Fitting an antibody Fv to a mixed surface on DIB1

How does an antibody hold a surface where charged and oily groups lie side by side? That was the problem posed by this site on DIB1, a spliceosomal protein from Saccharomycetales yeasts. Its helices and loops mixed nonpolar side chains, which gain from leaving water, with carboxylates, which are costly to bury without a polar partner. The structures and binding outcomes described here were all computed predictions, with no affinity measurements behind them.

The target sequence was: MGSVFLPHLRTGWHVDQAILSEDDRLVIVRFGREEEKDCMIIDEVLFQISEKIKNFAVIYLCNIDRVPDFNTMYELDNPGEPFTIMFFYRNKHMMCDFGTGNNNKLNFMISDKQELIDIIETIYRGAKKGKGLVISPTDYSTVRKLR

The starting Fv was: VH: EVKLHQSGAELVNPGASVKISCKAPGYIIRLYAMEWVKQRPGHGLEWIGEIKPGLGKLNYNEKFKDKATFTADTSSNTAYMQLSSLTSDDSAVYYCAKGPELYWGQGTTVTVSS VL: DIELTQSPSSMYASLGERVTITCKASQDIKKYGNWFQQKPGKSPKTLIYHVSILKDGVPSRFSGSGSGQDYSLIISSLEFEDMGIYYCLQRYGKRFTFGGGTKLELK

A model of the two together, with the target as the first chain:
Amino acid sequence: MGSVFLPHLRTGWHVDQAILSEDDRLVIVRFGREEEKDCMIIDEVLFQISEKIKNFAVIYLCNIDRVPDFNTMYELDNPGEPFTIMFFYRNKHMMCDFGTGNNNKLNFMISDKQELIDIIETIYRGAKKGKGLVISPTDYSTVRKLR
Amino acid sequence: EVKLHQSGAELVNPGASVKISCKAPGYIIRLYAMEWVKQRPGHGLEWIGEIKPGLGKLNYNEKFKDKATFTADTSSNTAYMQLSSLTSDDSAVYYCAKGPELYWGQGTTVTVSS
Amino acid sequence: DIELTQSPSSMYASLGERVTITCKASQDIKKYGNWFQQKPGKSPKTLIYHVSILKDGVPSRFSGSGSGQDYSLIISSLEFEDMGIYYCLQRYGKRFTFGGGTKLELK
């Protein structure tokens, strides 16, 4: 199960160190509660792609009850939002326009592995070119959150 | 650990402005919120507001909205607070603090002469 | 604004004594509360954030607890270096607010 096998960041300091740890890869952090069904599902997708993307991205999990440090800052723990995925490159928060009106985070379900890989690659390529904002390869303006 | 260094004490005339700097060499301010706090004897601690440089967001306590202006220079890893139209009520110690744990700077004493 | 009422406003205690300082909020702050210490002429030093998470480098004799409107800071065995003023603060509301402080003096 992806929530068991992916590395967990256990304190705010570990989140800081993870974001700072990579010169040339995306740092992907999933904020959420592993006890939530949708969070478990996205963690499995993340786990199954992790080897395939390892050359340009690394994935970390952060439990927002055990590590509440970023909850108000990143506006986490909203009703109907079972998780938040954020992207960092060389300690810069990367934005992506999904068509949802929120460019700061991916907070909706993607169950297709290649679809998620394509998003991560797009963000990575934009980050390498010095962009702070990229446009998602798929438009999610019509996606409804499942909760 | 995170160490925040604030600019030195200021003695200023009424009506003037002052700009307090807060350097954060132990972390990257683009990733965090910086809080600003005022402390006076007999008035306790008052939150002035915060800046989130990486998100481009500012949040002012309404009491200080017309008094304080926050900026940040991420290339020099420095946050700033400017206080304008100074009066004797602005004489205080001012702190920056990195959220959410609140790693506090050493404080900057502002004294507005009469 | 969310008001924080600290009790007591001041106290004397002996070395080795268990000390409890309380902070009552005017509404539920959802565990978004911190405790910090300030010594005369010094900047504040955070002890605990999010009610019960001990900041790195803070002695384990400090602990925090609480939920809803009622929060406590506990020093399990008082030491000489623990003298100073203790404050609670909350980060739940639109504006951060602070308790009035508790002055802790050694007998």

Numbering runs sequentially along each chain, without an antibody scheme. Binder residues carry VH or VL, and residues without a chain label belong to DIB1. Each variant was built on the best design so far, the parent sequence, and compared with it.

The first variant was VH P100V/VL Y49F. Both original residues lay against target D69, the proline from CDR-H3 and the tyrosine from the framework, and the tyrosine also hydrogen-bonded to it. Predicted affinity was lower, and the starting design was retained. No reliable binding geometry emerged. Phenylalanine lacks the tyrosine hydroxyl, so a lost hydrogen bond was a plausible cost, although removing the proline could also have loosened its loop.

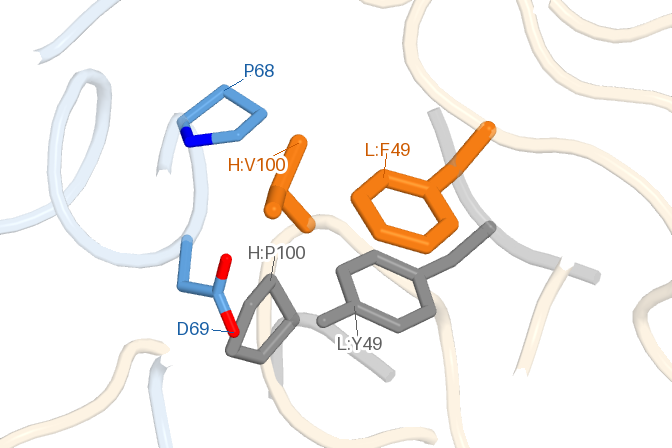
VH P100V/VL Y49F is shown beside target P68 and D69, with old side chains gray, new ones orange and target residues blue. Each close-up shows one of several predicted models, with close polar atoms joined by dashes; the text follows the consensus of the predictions, so the two can differ.

Next came VH K98R/VL Y32Q. The CDR-H3 lysine only grazed target D16, while the CDR-L1 tyrosine rested on T72. This variant was predicted to bind much more weakly. Its placement was too uncertain to assign contacts. A flexible glutamine may have been a poor substitute for a broad ring, but the bulkier arginine could have contributed too.

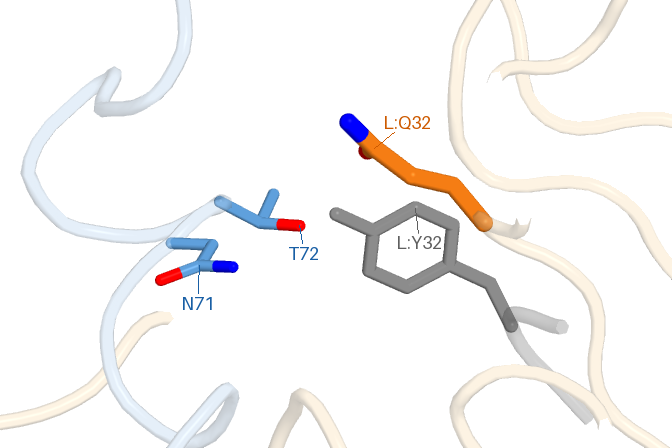
VL Y32Q is shown with target N71 and T72.

VL Y32M/Y49F replaced both the tyrosine on target T72 and the one bonded to D69. Predicted binding was greatly reduced, and the complex could not be modelled with confidence. Both replacements kept nonpolar bulk while giving up a hydroxyl, which suggested that oiliness alone did not satisfy this polar stretch.

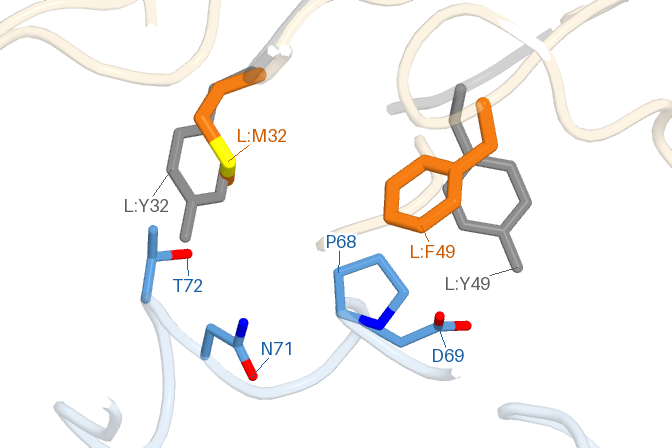
VL Y32M/Y49F is laid onto the parent's pose, near target P68, D69, N71 and T72.

The same tyrosines, with their contacts to target T72 and D69, were changed in VL Y32L/Y49R. The pair was predicted to be strongly deleterious. An arginine near an aspartate might be expected to form a salt bridge, but there was no dependable structure to show one. Opposite charges also need suitable geometry, and any gain may have been outweighed by losing the rings.

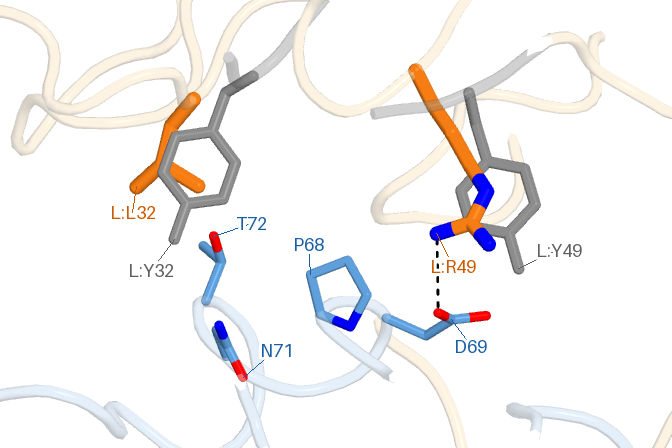
VL Y32L/Y49R is shown with target P68, D69, N71 and T72.

VH L31F/VL Y49P brought in CDR-H1. The leucine nestled against target I19, F88 and N91 and made a backbone hydrogen bond to Y74, while the tyrosine was the partner of D69. Predicted affinity was far lower, with no trustworthy pose. Proline removes the tyrosine's ring and hydroxyl and can distort a framework backbone, but its effect could not be separated from that of the phenylalanine.

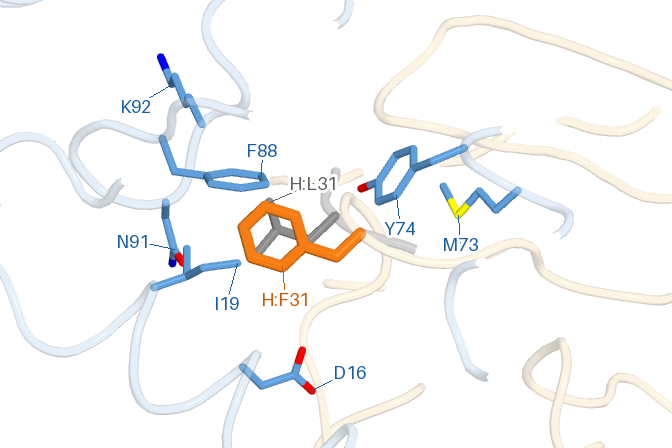
VH L31F is shown among target D16, I19, M73, Y74, F88, N91 and K92.

In VH L31V/Y32N, that leucine on the target I19 patch changed along with its neighbour, a tyrosine that touched and hydrogen-bonded to D16. The variant was predicted to bind more weakly. Its contacts remained unresolved, though both new side chains were shorter and may have fallen short of the target helix.

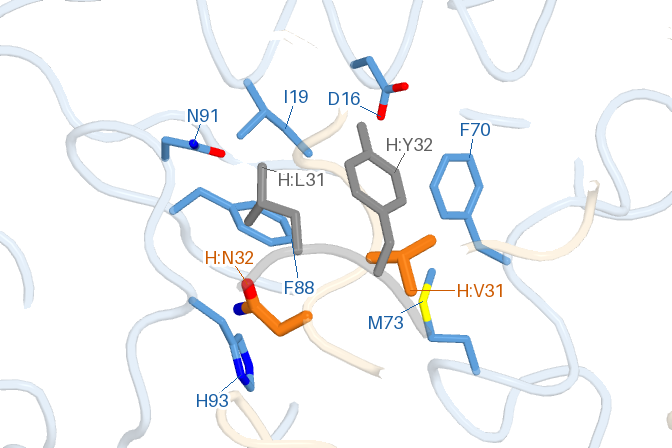
VH L31V/Y32N is shown with target D16, I19, F70, M73, F88, N91 and H93.

VH I28L/VL H50S altered an isoleucine lying against target L20 and N91 and a CDR-L2 histidine lying against P68. Predicted binding was reduced, and no clear arrangement of the partners was found. Serine would probably cover less of the target proline, and leucine, although the same size as isoleucine, branches at a different place.

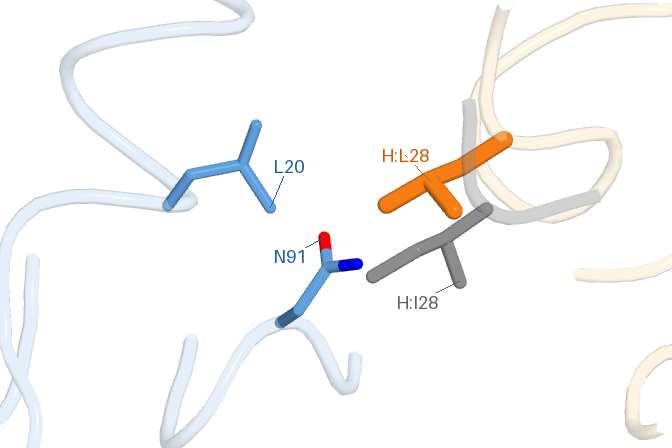
VH I28L is shown beside target L20 and N91.

VH L31Y/VL I53L changed the leucine that met target I19, F88 and N91, together with a CDR-L2 isoleucine that touched P68. The combination was predicted to be highly deleterious. Without a credible pose the cause stayed open. One possibility was that the tyrosine pushed a hydroxyl into a largely nonpolar patch with nothing placed to bond to it.

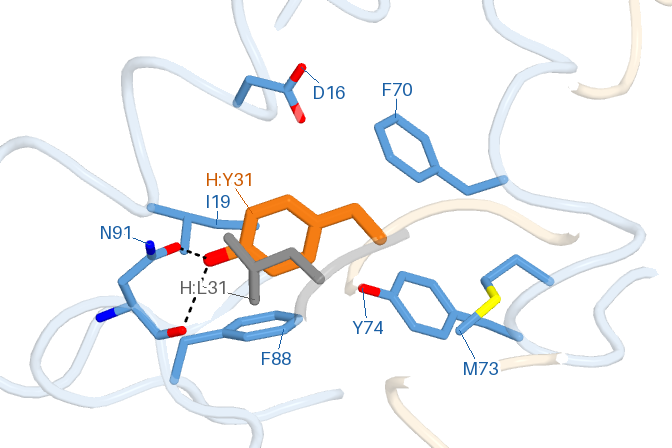
VH L31Y is shown among target D16, I19, F70, M73, Y74, F88 and N91.

VH L55N/P100E put polar groups in place of the CDR-H2 leucine on target H93 and the proline on D69. Predicted affinity was lower, so the starting design remained the parent sequence. The glutamate touched target D69 and T72 and hydrogen-bonded to T72 and to the backbone of T72 and M73, while the asparagine held no lasting contact. CDR-H1 contacts also changed, with VH R30 leaving target K92 for the backbone of N91. The new hydrogen bonds may not have repaid the loss of leucine packing and the placement of one carboxylate beside another.

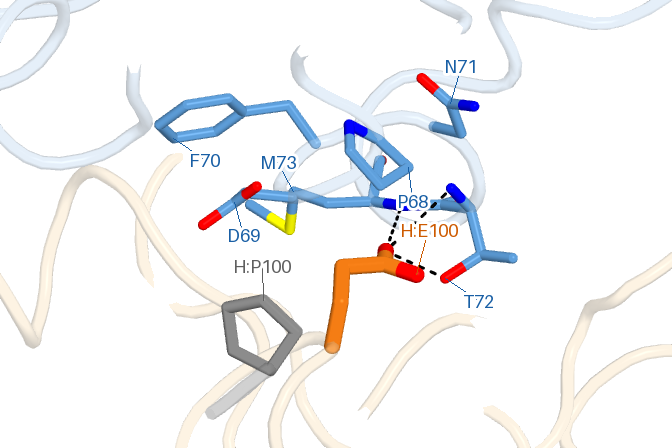
VH P100E is shown with target P68, D69, F70, N71, T72 and M73.

VL K30R/G33L changed two CDR-L1 residues, neither of which touched the target consistently. This variant was predicted to bind more tightly and became the parent sequence. The arginine formed a salt bridge with target D77, despite coming near the like charge of target R33, and VL Y32 gained a hydrogen bond to D77 as well. The leucine made no steady contact, though replacing a glycine could have stiffened the loop. Better engagement of D77 was a likely explanation, and either replacement might have promoted it.

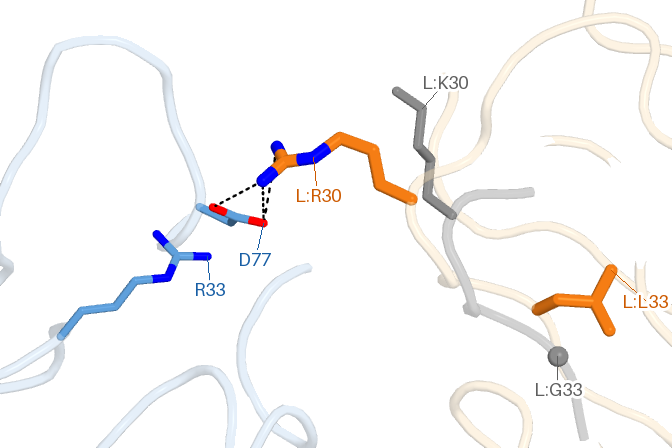
VL K30R/G33L is shown with target R33 and D77.

On that background, VH L31I/K57Y changed the leucine against target I19, F88 and N91 and a CDR-H2 lysine that formed a salt bridge with E75. Predicted binding was sharply reduced. The isoleucine kept the backbone bond to target Y74 but touched F70 in place of the leucine's partners, and the tyrosine found no stable contact. A salt bridge between VH K52 and target E75 disappeared too. Losing both charge pairing and the fit against I19 probably accounted for the result.

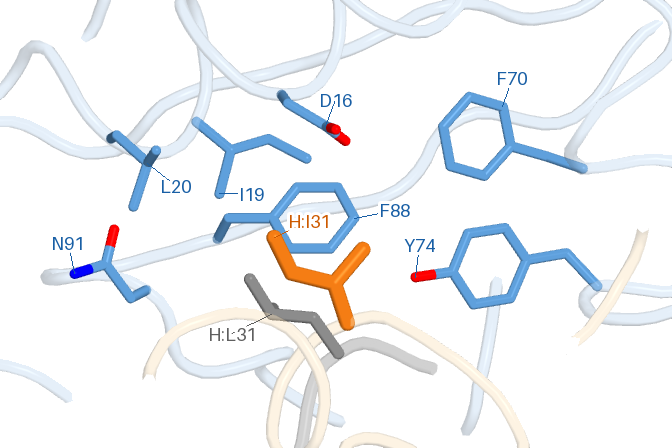
VH L31I is shown among target D16, I19, L20, F70, Y74, F88 and N91.

VH R30K/VL Y49D replaced an arginine lying along target K92 and the tyrosine bonded to D69. Predicted affinity was much lower, and the binding mode was uncertain. An aspartate facing D69 would be expected to repel it, although the change to lysine could not be cleared of a role.

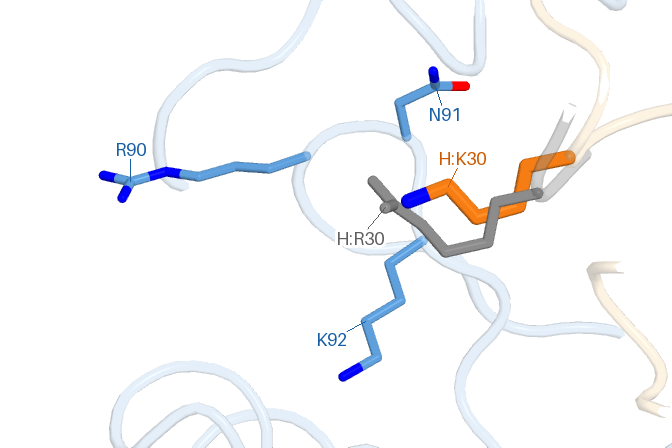
VH R30K is shown beside target R90, N91 and K92.

VH L31F/G99S again put phenylalanine in place of the leucine on target I19, F88 and N91, now with serine replacing a CDR-H3 glycine that had no persistent contact. The variant was predicted to bind far more tightly, and both replacements were carried forward. The ring spread across target D16, I19, L20 and N91, giving up the contact with F88 and the backbone bond to Y74. Nearby, VH I28 gained contact with target L20, and VH L55 took up contact with M73 as VH Y32 and VH A33 lost it.

Broader coverage of the target helix was a reasonable explanation, but the serine, which stayed off the target, might have helped by shaping its loop. The earlier result with this phenylalanine now seemed more likely to reflect its companion, VL Y49P, although the parent sequence had also changed in between.

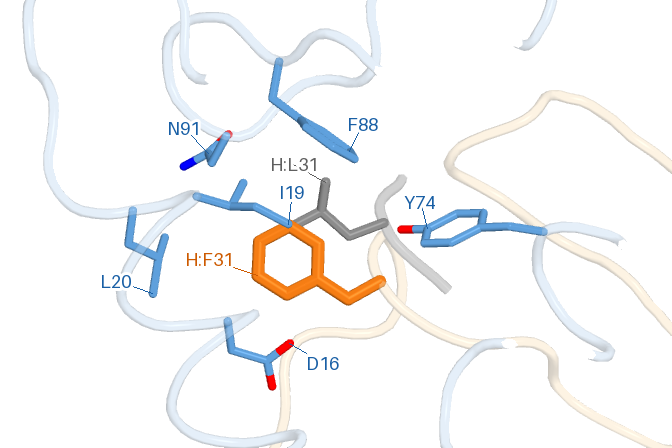
VH L31F is shown among target D16, I19, L20, Y74, F88 and N91.

VH G54H/VL R91Q replaced a CDR-H2 glycine that brushed target H93 and a CDR-L3 arginine that touched and hydrogen-bonded to T72. The pair was predicted to be strongly deleterious. The histidine lay against target M73 and Y74 and made hydrogen bonds involving backbone groups with M73 and H93, while the glutamine had a backbone bond to T72. However, VH F31 lost target D16 and I19, and VH I28 lost L20. Added bulk in one loop may have levered its neighbour off the helix.

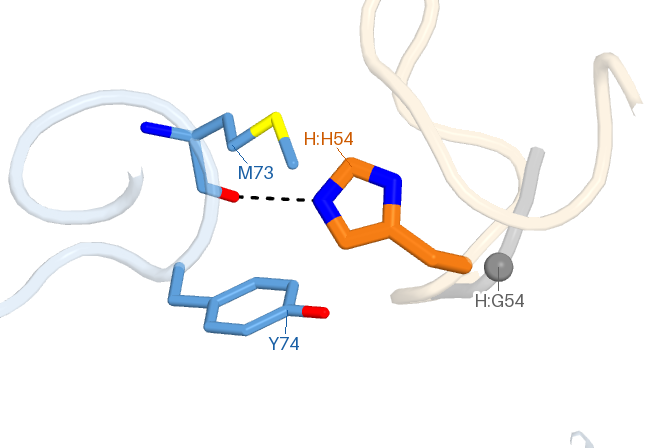
VH G54H is shown beside target M73 and Y74.

VH Y32H/VL R95P changed the tyrosine that hydrogen-bonded to target D16 and rested against D16 and F70, along with a CDR-L3 arginine that had no regular target partner. Predicted binding was improved, and this became the parent sequence. The histidine preserved the tyrosine's contacts with a smaller ring, the proline stayed clear of the target, and VL Y49 recovered the packing and hydrogen bond with D69 seen in the starting design. Either replacement could have let the Fv settle better, but their own contacts did not explain the gain.

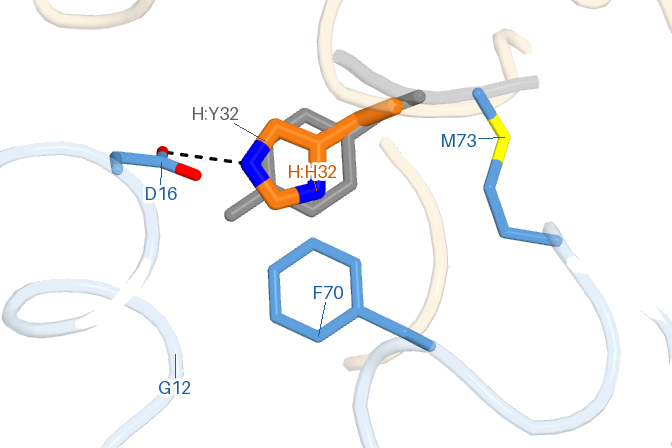
VH Y32H is shown with target G12, D16, F70 and M73.

VH P100G/VL I53H replaced the proline on target D69 and the isoleucine on P68. Predicted affinity was lower. The Fv shifted, bringing the histidine against target D65 and R66 and leaving the glycine just skimming P68. VH K98 gained a salt bridge with target D69, but CDR-H2 lost its bond to the M73 backbone, its contact with H93 and the salt bridge from VH K57 to E75. The new position apparently gave up more than it gained.

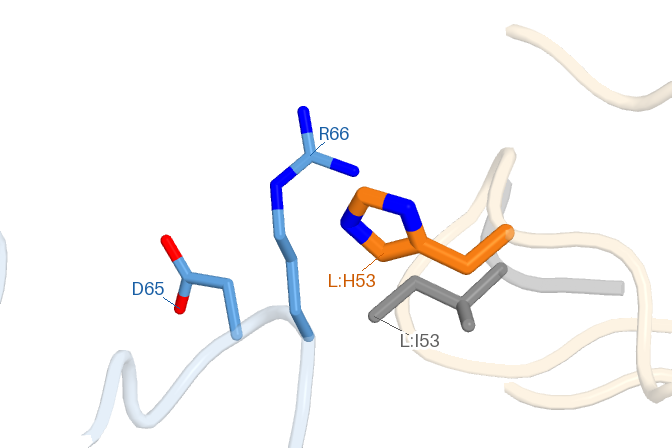
VL I53H is shown near target D65 and R66, with the old binder laid onto the new pose.

VH R30L/P100G combined the same change to the proline on target D69 with replacement of the arginine along K92. The variant was predicted to bind more weakly and was not kept. The leucine and glycine made only marginal contact with target N91 and D69, respectively. CDR-L3 gained contacts with target T72, while VH K52 lost its bond to that residue's backbone and VL Y32 no longer rested on it. Reduced packing and a more flexible CDR-H3 were both plausible causes.

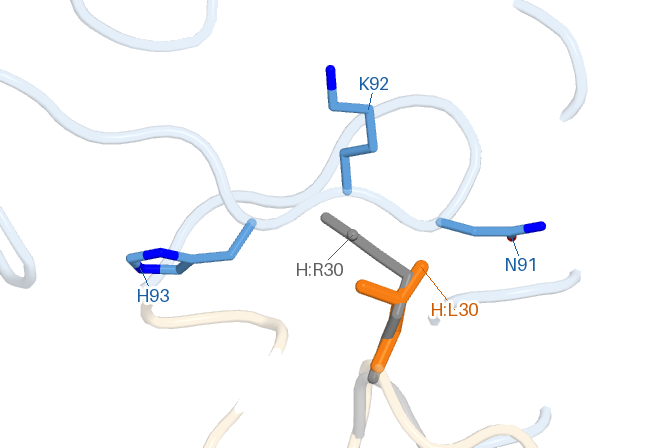
VH R30L is shown beside target N91, K92 and H93.

The best design overall therefore carried VH L31F/Y32H/G99S and VL K30R/G33L/R95P. It was predicted to bind far more tightly than the starting Fv, and its interface was modelled with confidence.

Its sequence was: VH: EVKLHQSGAELVNPGASVKISCKAPGYIIRFHAMEWVKQRPGHGLEWIGEIKPGLGKLNYNEKFKDKATFTADTSSNTAYMQLSSLTSDDSAVYYCAKSPELYWGQGTTVTVSS VL: DIELTQSPSSMYASLGERVTITCKASQDIRKYLNWFQQKPGKSPKTLIYHVSILKDGVPSRFSGSGSGQDYSLIISSLEFEDMGIYYCLQRYGKPFTFGGGTKLELK

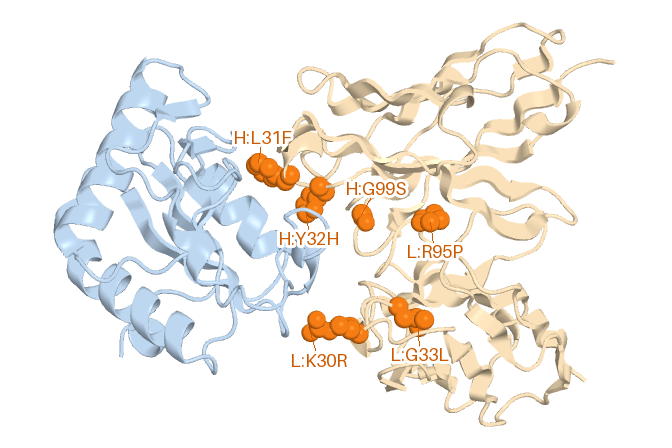
The whole final complex is shown with the target pale blue, the binder pale orange and the side chains that differ from the start as orange spheres.

What, then, did this target want? On the helix bearing D16, I19 and L20, the predictions favored nonpolar cover from VH I28 and VH F31, next to a ring able to hydrogen-bond to D16, with histidine at VH 32 in the best design. Around the target loop, they favored VH K52 bonding to the backbone of T72 and M73, a nonpolar VH L55 against M73, Y74 and H93, and positive partners for the acids, VH K57 for E75 and VL R30 for D77. They also favored keeping VL Y32 against N71, T72 and D77, VL Y49 and VH P100 against D69, and VL H50 and VL I53 over P68.

The predictions disfavored variants that removed either of those light-chain tyrosines or the CDR-H3 proline, placed an acid near target D69, added bulk at VH 54, or put valine, isoleucine or tyrosine at VH 31. Because replacements always came in pairs, each of these preferences remained an inference. More broadly, predicted affinity rose when contacts were added with the existing interface largely intact, and fell when new contacts came at the expense of the helix packing or the CDR-H2 anchors.